# Substitutions in a minibinder against a Pedobacter lipocalin-like protein

The target is a lipocalin-like domain-containing protein from Pedobacter.

Target sequence: MKKTLLIIFVAIGIHAQAQNKSLDQKLIGKWKAISKIEIEKTNGEVSETEKELYKAGEKSYEFTKKNTVIISQGYGKHKEELPAFSQANKLFLGKDNKNKTPYIVSFGQGKVKLLKTETKTKKGKNIVETEEVILIQ

Starting binder sequence: GDDWWDESLSAMKFSPEELAELRDFIAENEREIRAEGDPERRAENQRYLDELMEYYRALVAAAEAQ

Folding the sequences together gives this model.
Amino acid sequence: MKKTLLIIFVAIGIHAQAQNKSLDQKLIGKWKAISKIEIEKTNGEVSETEKELYKAGEKSYEFTKKNTVIISQGYGKHKEELPAFSQANKLFLGKDNKNKTPYIVSFGQGKVKLLKTETKTKKGKNIVETEEVILIQ
Amino acid sequence: GDDWWDESLSAMKFSPEELAELRDFIAENEREIRAEGDPERRAENQRYLDELMEYYRALVAAAEAQ
């Protein structure tokens, strides 16, 4: 009586599970950026504002199934691919993104708002920095 | 309008001058879209412009409510 034992290696599966961060399925794909707004408040008062508006095709975000985002600027002339993952409504972008403040993601009909707020104290002053990016499909 | 737009706009403030600049920006974008020779690209860019117009109208409405 001959009995063949098939041993399946699961070590690859263990590595895949250790890298199990993923992007929200609703984010996957290409999104056109229409605006980026940055506001700085010092002790509750606006101290700096920057507002960027984009023309059709000027800037885009492509969230990939490989846990990256491709940010295209200059009508496709400049591209950067960064690590990206999400947990609940939080989006973590960039190298070393676990040590960075995430964006809060809000979905609309064919639209996404990415909002990041950072608070810090500098020389006794309360500084609040807000960044908003609006994406459309 | 849409609550999603309203919430975003309550965190942003556009002056009348900035709104006028946005209107001019939209007009320039429209002229560039009309010059696009590829009908599929032109239609895609028109949909983008329609969303930008919605954004502009929401900003105007927020400014008028203040």
């Amino acid at each position: 009586m001959k009995k063949t034992l098939l041993i399946i290696f699961v070590a690859i599966g263990i590595h895949a599970q250790a890298q199990n961060k993923s992007l929200d399925q609703k984010l996957i794909g290409k999104w056109k950026a229409i605006s980026k707004i940055e506001i700085e408040k010092t002790n509750g008062e606006v101290s700096e504002t920057e507002k960027e508006l984009y023309k059709a095709g000027e800037k885009s975000y492509e969230f990939t199934k490989k846990n990256t985002v491709i940010i295209s600027q200059g009508y496709g002339k400049h591209k950067e691919e960064l690590p990206a993952f999400s947990q609940a409504n939080k989006l973590f972008l960039g190298k070393d993104n676990k040590n960075k403040t995430p964006y809060i993601v809000s979905f609309g009909q064919g639209k996404v708002k990415l909002l990041k707020t950072e608070t810090k104290t500098k020389k006794g002053k309360n500084i609040v920095e807000t960044e908003e990016v609006i994406l459309i499909q | 309008g849409d609550d999603w737009w309203d919430e975003s706009l309550s965190a942003m403030k556009f002056s009348p001058e900035e709104l006028a600049e946005l209107r001019d920006f939209i007009a320039e974008n429209e002229r560039e879209i009309r010059a696009e020779g590829d009908p599929e690209r032109r239609a895609e860019n028109q949909r983008y412009l329609d969303e930008l117009m919605e954004y502009y109208r929401a900003l105007v409405a927020a400014a008028e409510a203040q």

Every structure and binding effect described here is computed, and none is measured.

## The loop after helix 1

Problem: Binder Ala11 grazes target Ile39, and binder Phe14 rests against target Ile37 and Lys51. What does Ala11Gly+Phe14Trp do to the starting design?

Solution: Predicted affinity is about unchanged, so the starting design remains the current lead. Gly11 has no lasting contact, and Trp14 keeps the same partners, suggesting that the larger ring adds little.

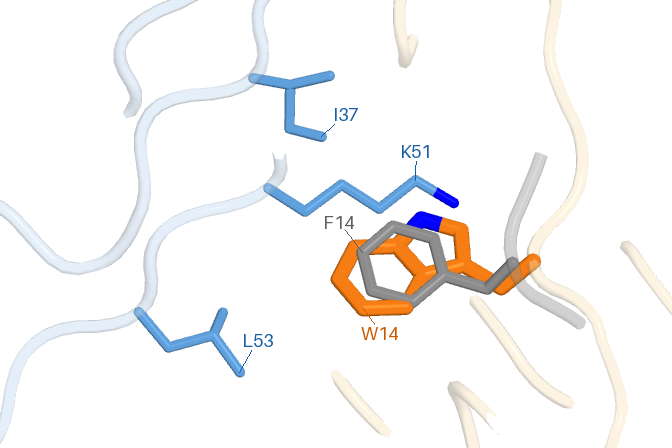
Phe14Trp beside target Ile37, Lys51 and Leu53, with the old side chain gray, the new one orange and target residues blue. These views use one predicted model apiece and draw its polar contacts as dashes; the text goes by what most predictions agree on, which may be fewer bonds.

## Helix 2 and target Lys55

Problem: Binder Phe25 lies against target Leu53, Tyr54 and Lys55. How does Phe25Asp fare?

Solution: Predicted affinity decreases. Asp25 finds no steady partner, and binder Asn29 loses touch with target Lys55. In this pose, a short carboxylate probably cannot replace the ring's packing.

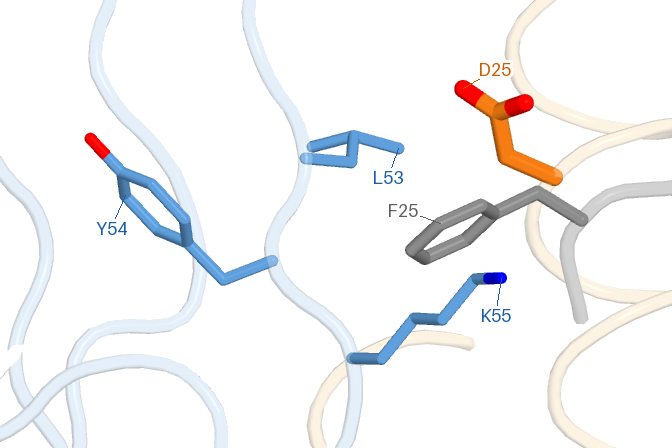
Phe25Asp with target Leu53, Tyr54 and Lys55.

Problem: Binder Glu32 forms a salt bridge with target Lys55. What follows from Glu32Gln?

Solution: The substitution decreases predicted affinity. Gln32 only brushes the lysine. Glutamine is similar in size but neutral, which points to the lost charge.

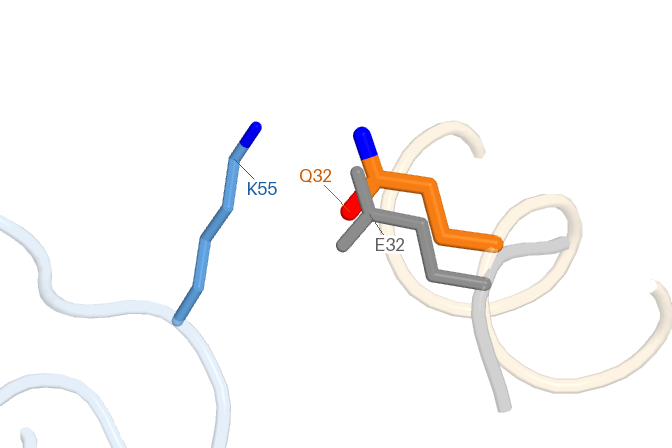
Glu32Gln with target Lys55.

Problem: Binder Asn29 also touches target Lys55. What does Asn29Tyr do?

Solution: Predicted affinity increases, and this mutant becomes the current lead. Tyr29 keeps the contact and hydrogen-bonds to the backbone of target Ala56. That bond and the broad ring plausibly outweigh the loss of binder Glu28's salt bridge to the lysine.

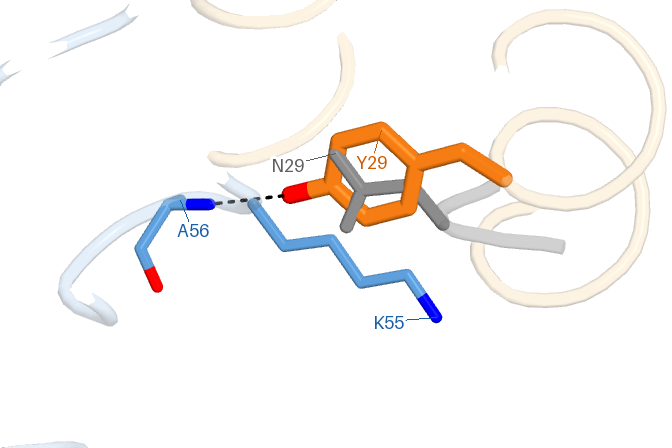
Asn29Tyr with target Lys55 and Ala56.

Problem: Binder Glu32 still pairs with target Lys55. How does Glu32Phe compare?

Solution: Predicted affinity decreases sharply, and the binder cannot be placed reliably. Losing the salt bridge is a likely cause.

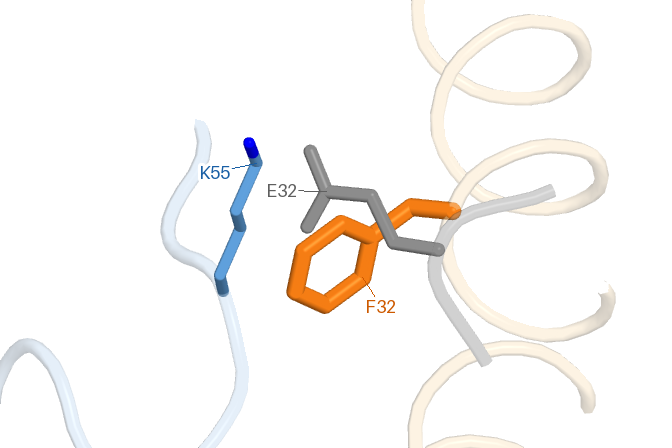
Glu32Phe with target Lys55.

## The loop and the three helices

Problem: Binder Phe14 meets target Ile37 and Lys51, while binder Tyr48, in helix 3, spans target Lys32, Ile34, Tyr54, Lys55, Ala56 and Ile136. What about Phe14Gln+Tyr48Lys?

Solution: There is a large decrease in predicted affinity, with no dependable model of the complex. Replacing both rings with flexible polar chains probably removes important packing, though their shares cannot be separated.

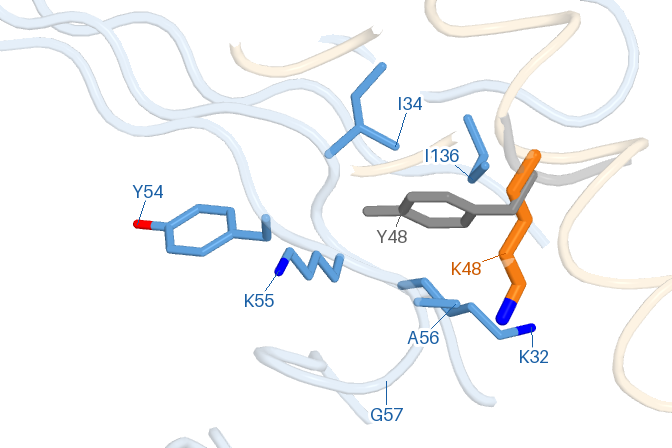
Tyr48Lys, laid onto the earlier design's pose, among target residues including Lys32, Ile34, Tyr54 and Ile136.

Problem: Binder Lys13, in the loop, now has no steady partner, and binder Phe25 still covers target Leu53, Tyr54 and Lys55. What does Lys13Ser+Phe25Asp do?

Solution: The pair increases predicted affinity and joins the current lead. The binder shifts, its Asp25 and Glu21 form salt bridges with target Lys51, and its Ser13 skims target Lys41. Phe25Asp was unfavorable earlier, so context matters. Binder Tyr29 may now cover the patch the phenylalanine leaves, but Ser13 could also contribute.

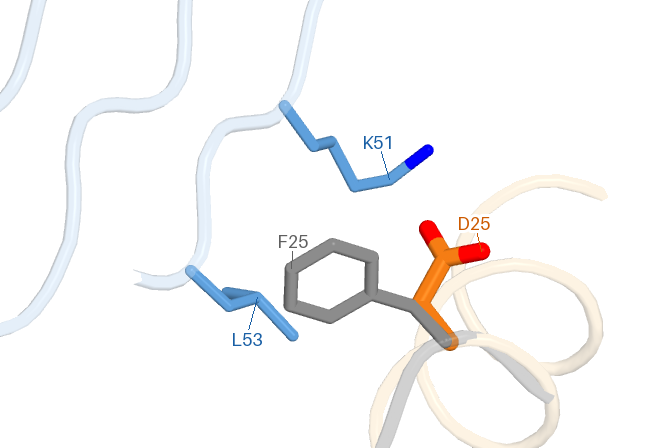
Phe25Asp with target Lys51 and Leu53, the old binder laid onto the new pose.

Problem: Binder Trp4, in helix 1, lies across target Ser106 to Gly108, Lys111, Lys113 and Ile134. Binder Glu51, in helix 3, touches target Ile34 and forms a salt bridge with target Lys111. How does Trp4Phe+Glu51Ile fare?

Solution: An increase in predicted affinity makes this the current lead. Phe4 keeps most of the patch, trading target Ile134 for Val112, and Ile51 nestles against target Ile34 and Ile136. Better nonpolar fit at either site may outweigh the salt bridges to target Lys111 lost from binder positions 51 and 54.

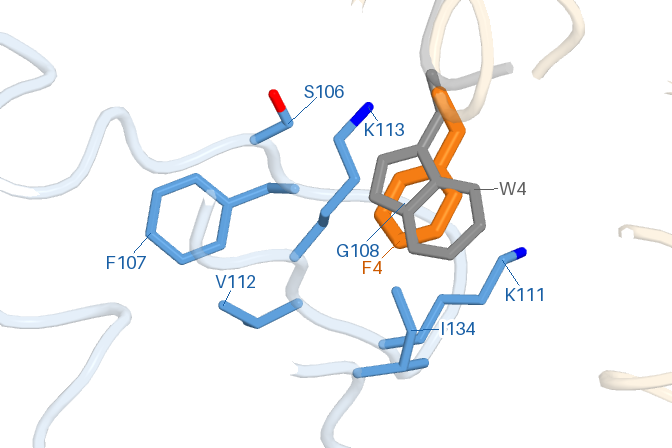
Trp4Phe with target Ser106 to Gly108, Lys111 to Lys113, and Ile134.

Problem: Binder Trp5 touches target Ile134, and binder Tyr48 retains its broad patch. What follows from Trp5Leu+Tyr48Ile?

Solution: Predicted affinity decreases. Leu5 makes no stable contact, and Ile48 reaches only target Ile34 and Ala56. The smaller side chains seem unable to cover the same surface, and either could be responsible.

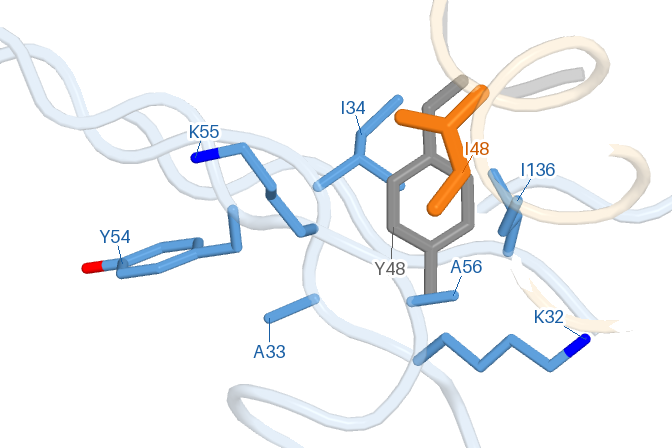
Tyr48Ile with target Lys32 to Ile34, Tyr54 to Ala56, and Ile136.

Problem: In helix 3, binder Arg41 grazes target Ala56, and binder Ala61 has no regular partner. What does Arg41Leu+Ala61Glu do?

Solution: Predicted affinity holds about level, and the current lead stays. Contacts at both positions are unchanged, consistent with a peripheral role.

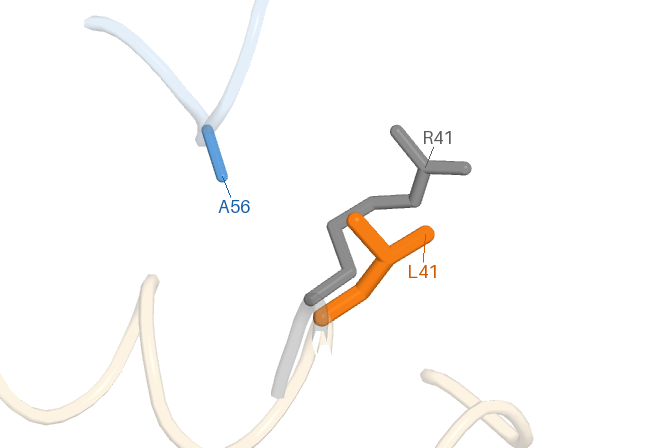
Arg41Leu with target Ala56.

## Around target Leu115 and Lys51

Problem: Binder Ala11 now sits against target Leu115. What about Ala11Glu?

Solution: Little changes in predicted affinity, and the substitution is dropped. Glu11 keeps the contact and hydrogen-bonds to target Thr117, a gain perhaps offset by the cost of shedding water.

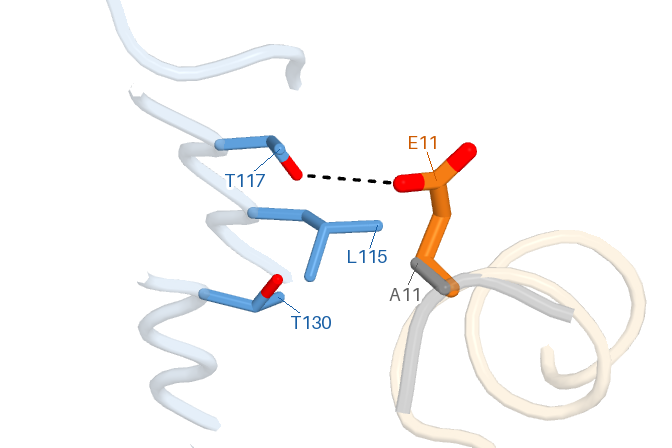
Ala11Glu with target Leu115, Thr117 and Thr130.

Problem: In helix 2, binder Glu18 touches target Val46 and hydrogen-bonds to target Thr49, while binder Leu22 meets target Lys51. How does Glu18Leu+Leu22Phe compare?

Solution: Predicted affinity is much the same, so neither is kept. Leu18 contacts target Ile39, Thr49 and Lys51, and Phe22 adds target Leu53. The new packing may simply balance the lost hydrogen bond.

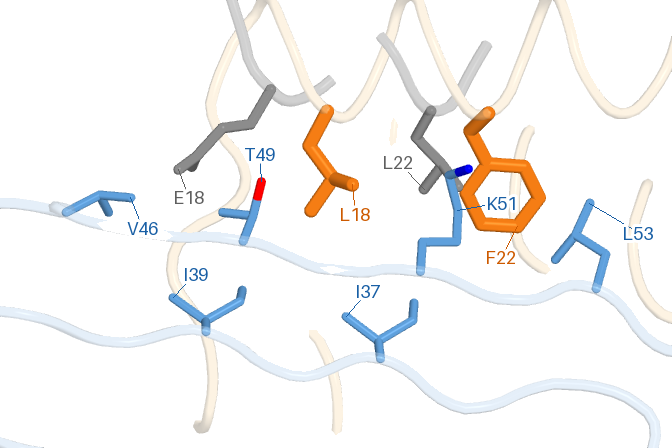
Glu18Leu+Leu22Phe with target Ile37, Ile39, Val46, Thr49, Lys51 and Leu53.

Problem: Binder Ser15, in the loop, lacks a steady contact, and binder Leu22 leans on target Lys51. What does Ser15Thr+Leu22Phe do?

Solution: The current lead stands, as predicted affinity hardly moves. Thr15 brushes target Val46, and Phe22 reaches target Ile37, Lys51 and Leu53. The contacts do not explain why this brings no gain.

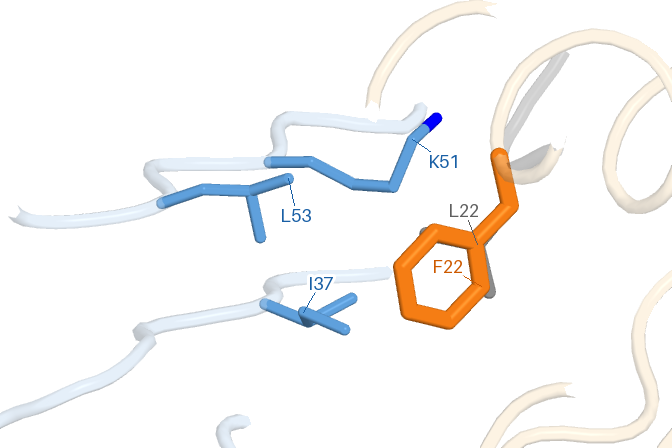
Leu22Phe with target Ile37, Lys51 and Leu53.

## Around target Lys55, Lys111 and Lys32

Problem: Binder Glu32 lies along target Lys55 and pairs with its charge. What follows from Glu32Lys?

Solution: Predicted affinity decreases steeply. Lys32 of the binder has no lasting contact, and the pose shifts. Charge reversal removes the salt bridge and probably adds repulsion.

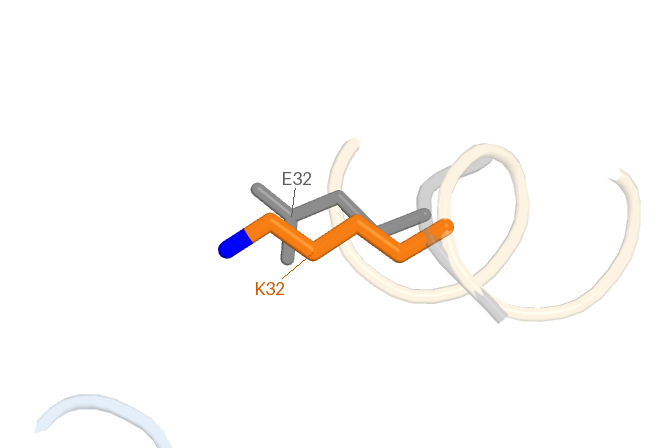
Glu32Lys, the old binder laid onto the new pose, with no target residue near enough to draw.

Problem: Starting from the same salt bridge, what does Glu32Ile do?

Solution: It greatly decreases predicted affinity. Ile32 finds no partner, and the binder moves. Amide, aromatic, basic and aliphatic replacements all lose ground, implying that negative charge is what counts here.

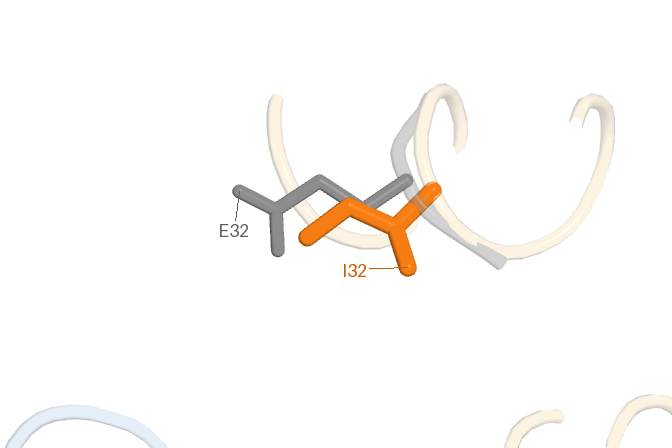
Glu32Ile, the old binder laid onto the new pose, with no target residue within drawing range.

Problem: Binder Phe4 covers target Ser106 to Gly108 and Lys111 to Lys113, while binder Ile51 meets target Ile34 and Ile136. How does Phe4Tyr+Ile51Met fare?

Solution: Predicted affinity decreases. Tyr4 retains only target Lys111, and Met51 exchanges target Ile136 for Lys111. The added hydroxyl may fit the patch poorly, although methionine could share the blame.

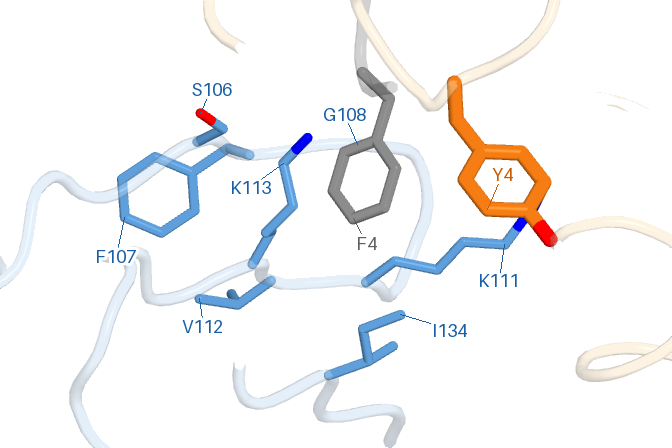
Phe4Tyr with target Ser106 to Gly108, Lys111 to Lys113, and Ile134.

Problem: Binder Glu44, in helix 3, touches target Ala56 and forms a salt bridge with target Lys32. What about Glu44His?

Solution: A large decrease in predicted affinity follows. His44 only skims target Gln137, and the pose shifts. Histidine is mostly neutral, so the lost charge pair probably helped position the binder.

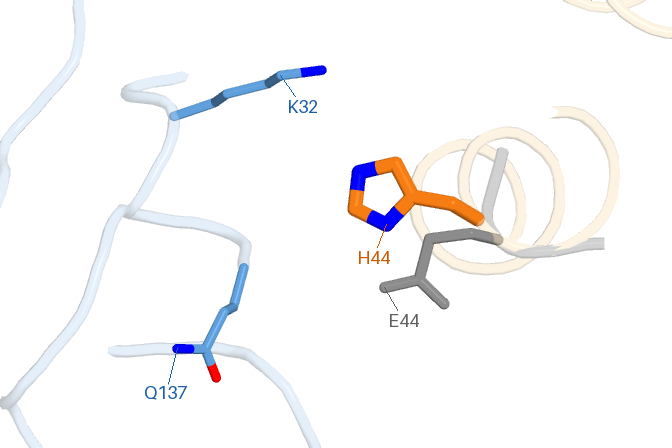
Glu44His with target Lys32 and Gln137, the old binder laid onto the new pose.

## The whole interface

The best design carries Trp4Phe+Lys13Ser+Phe25Asp+Asn29Tyr+Glu51Ile. Its interface is confidently modelled, and its predicted affinity is far above that of the starting design.

Final binder sequence: GDDFWDESLSAMSFSPEELAELRDDIAEYEREIRAEGDPERRAENQRYLDILMEYYRALVAAAEAQ

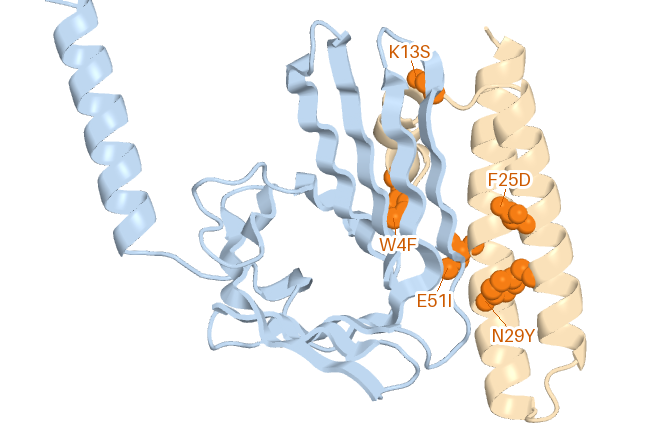
The final complex, with the target pale blue, the binder pale orange and side chains that differ from the start as orange spheres.

The predictions favor acidic side chains facing three target lysines: binder Glu32 opposite Lys55, binder Glu44 opposite Lys32 and, in the final pose, binder Glu21 and Asp25 opposite Lys51. They also favor tyrosine at binder position 29, which combines packing with a hydrogen bond to the target backbone.

Paired substitutions give less direct support for binder Phe4 on the strands around target Gly108, a broad ring at binder position 48, and binder Ile51 against target Ile34 and Ile136. Binder positions 11, 15, 18, 22, 41 and 61 tolerate the changes tried without a clear gain.

The predictions argue against removing the negative charge at binder position 32 or 44, shrinking the rings at 5 and 48 together, making 14 and 48 polar and nonaromatic together, or combining Tyr4 with Met51. Giving up binder Phe25 appears worthwhile only when its replacement finds a new partner.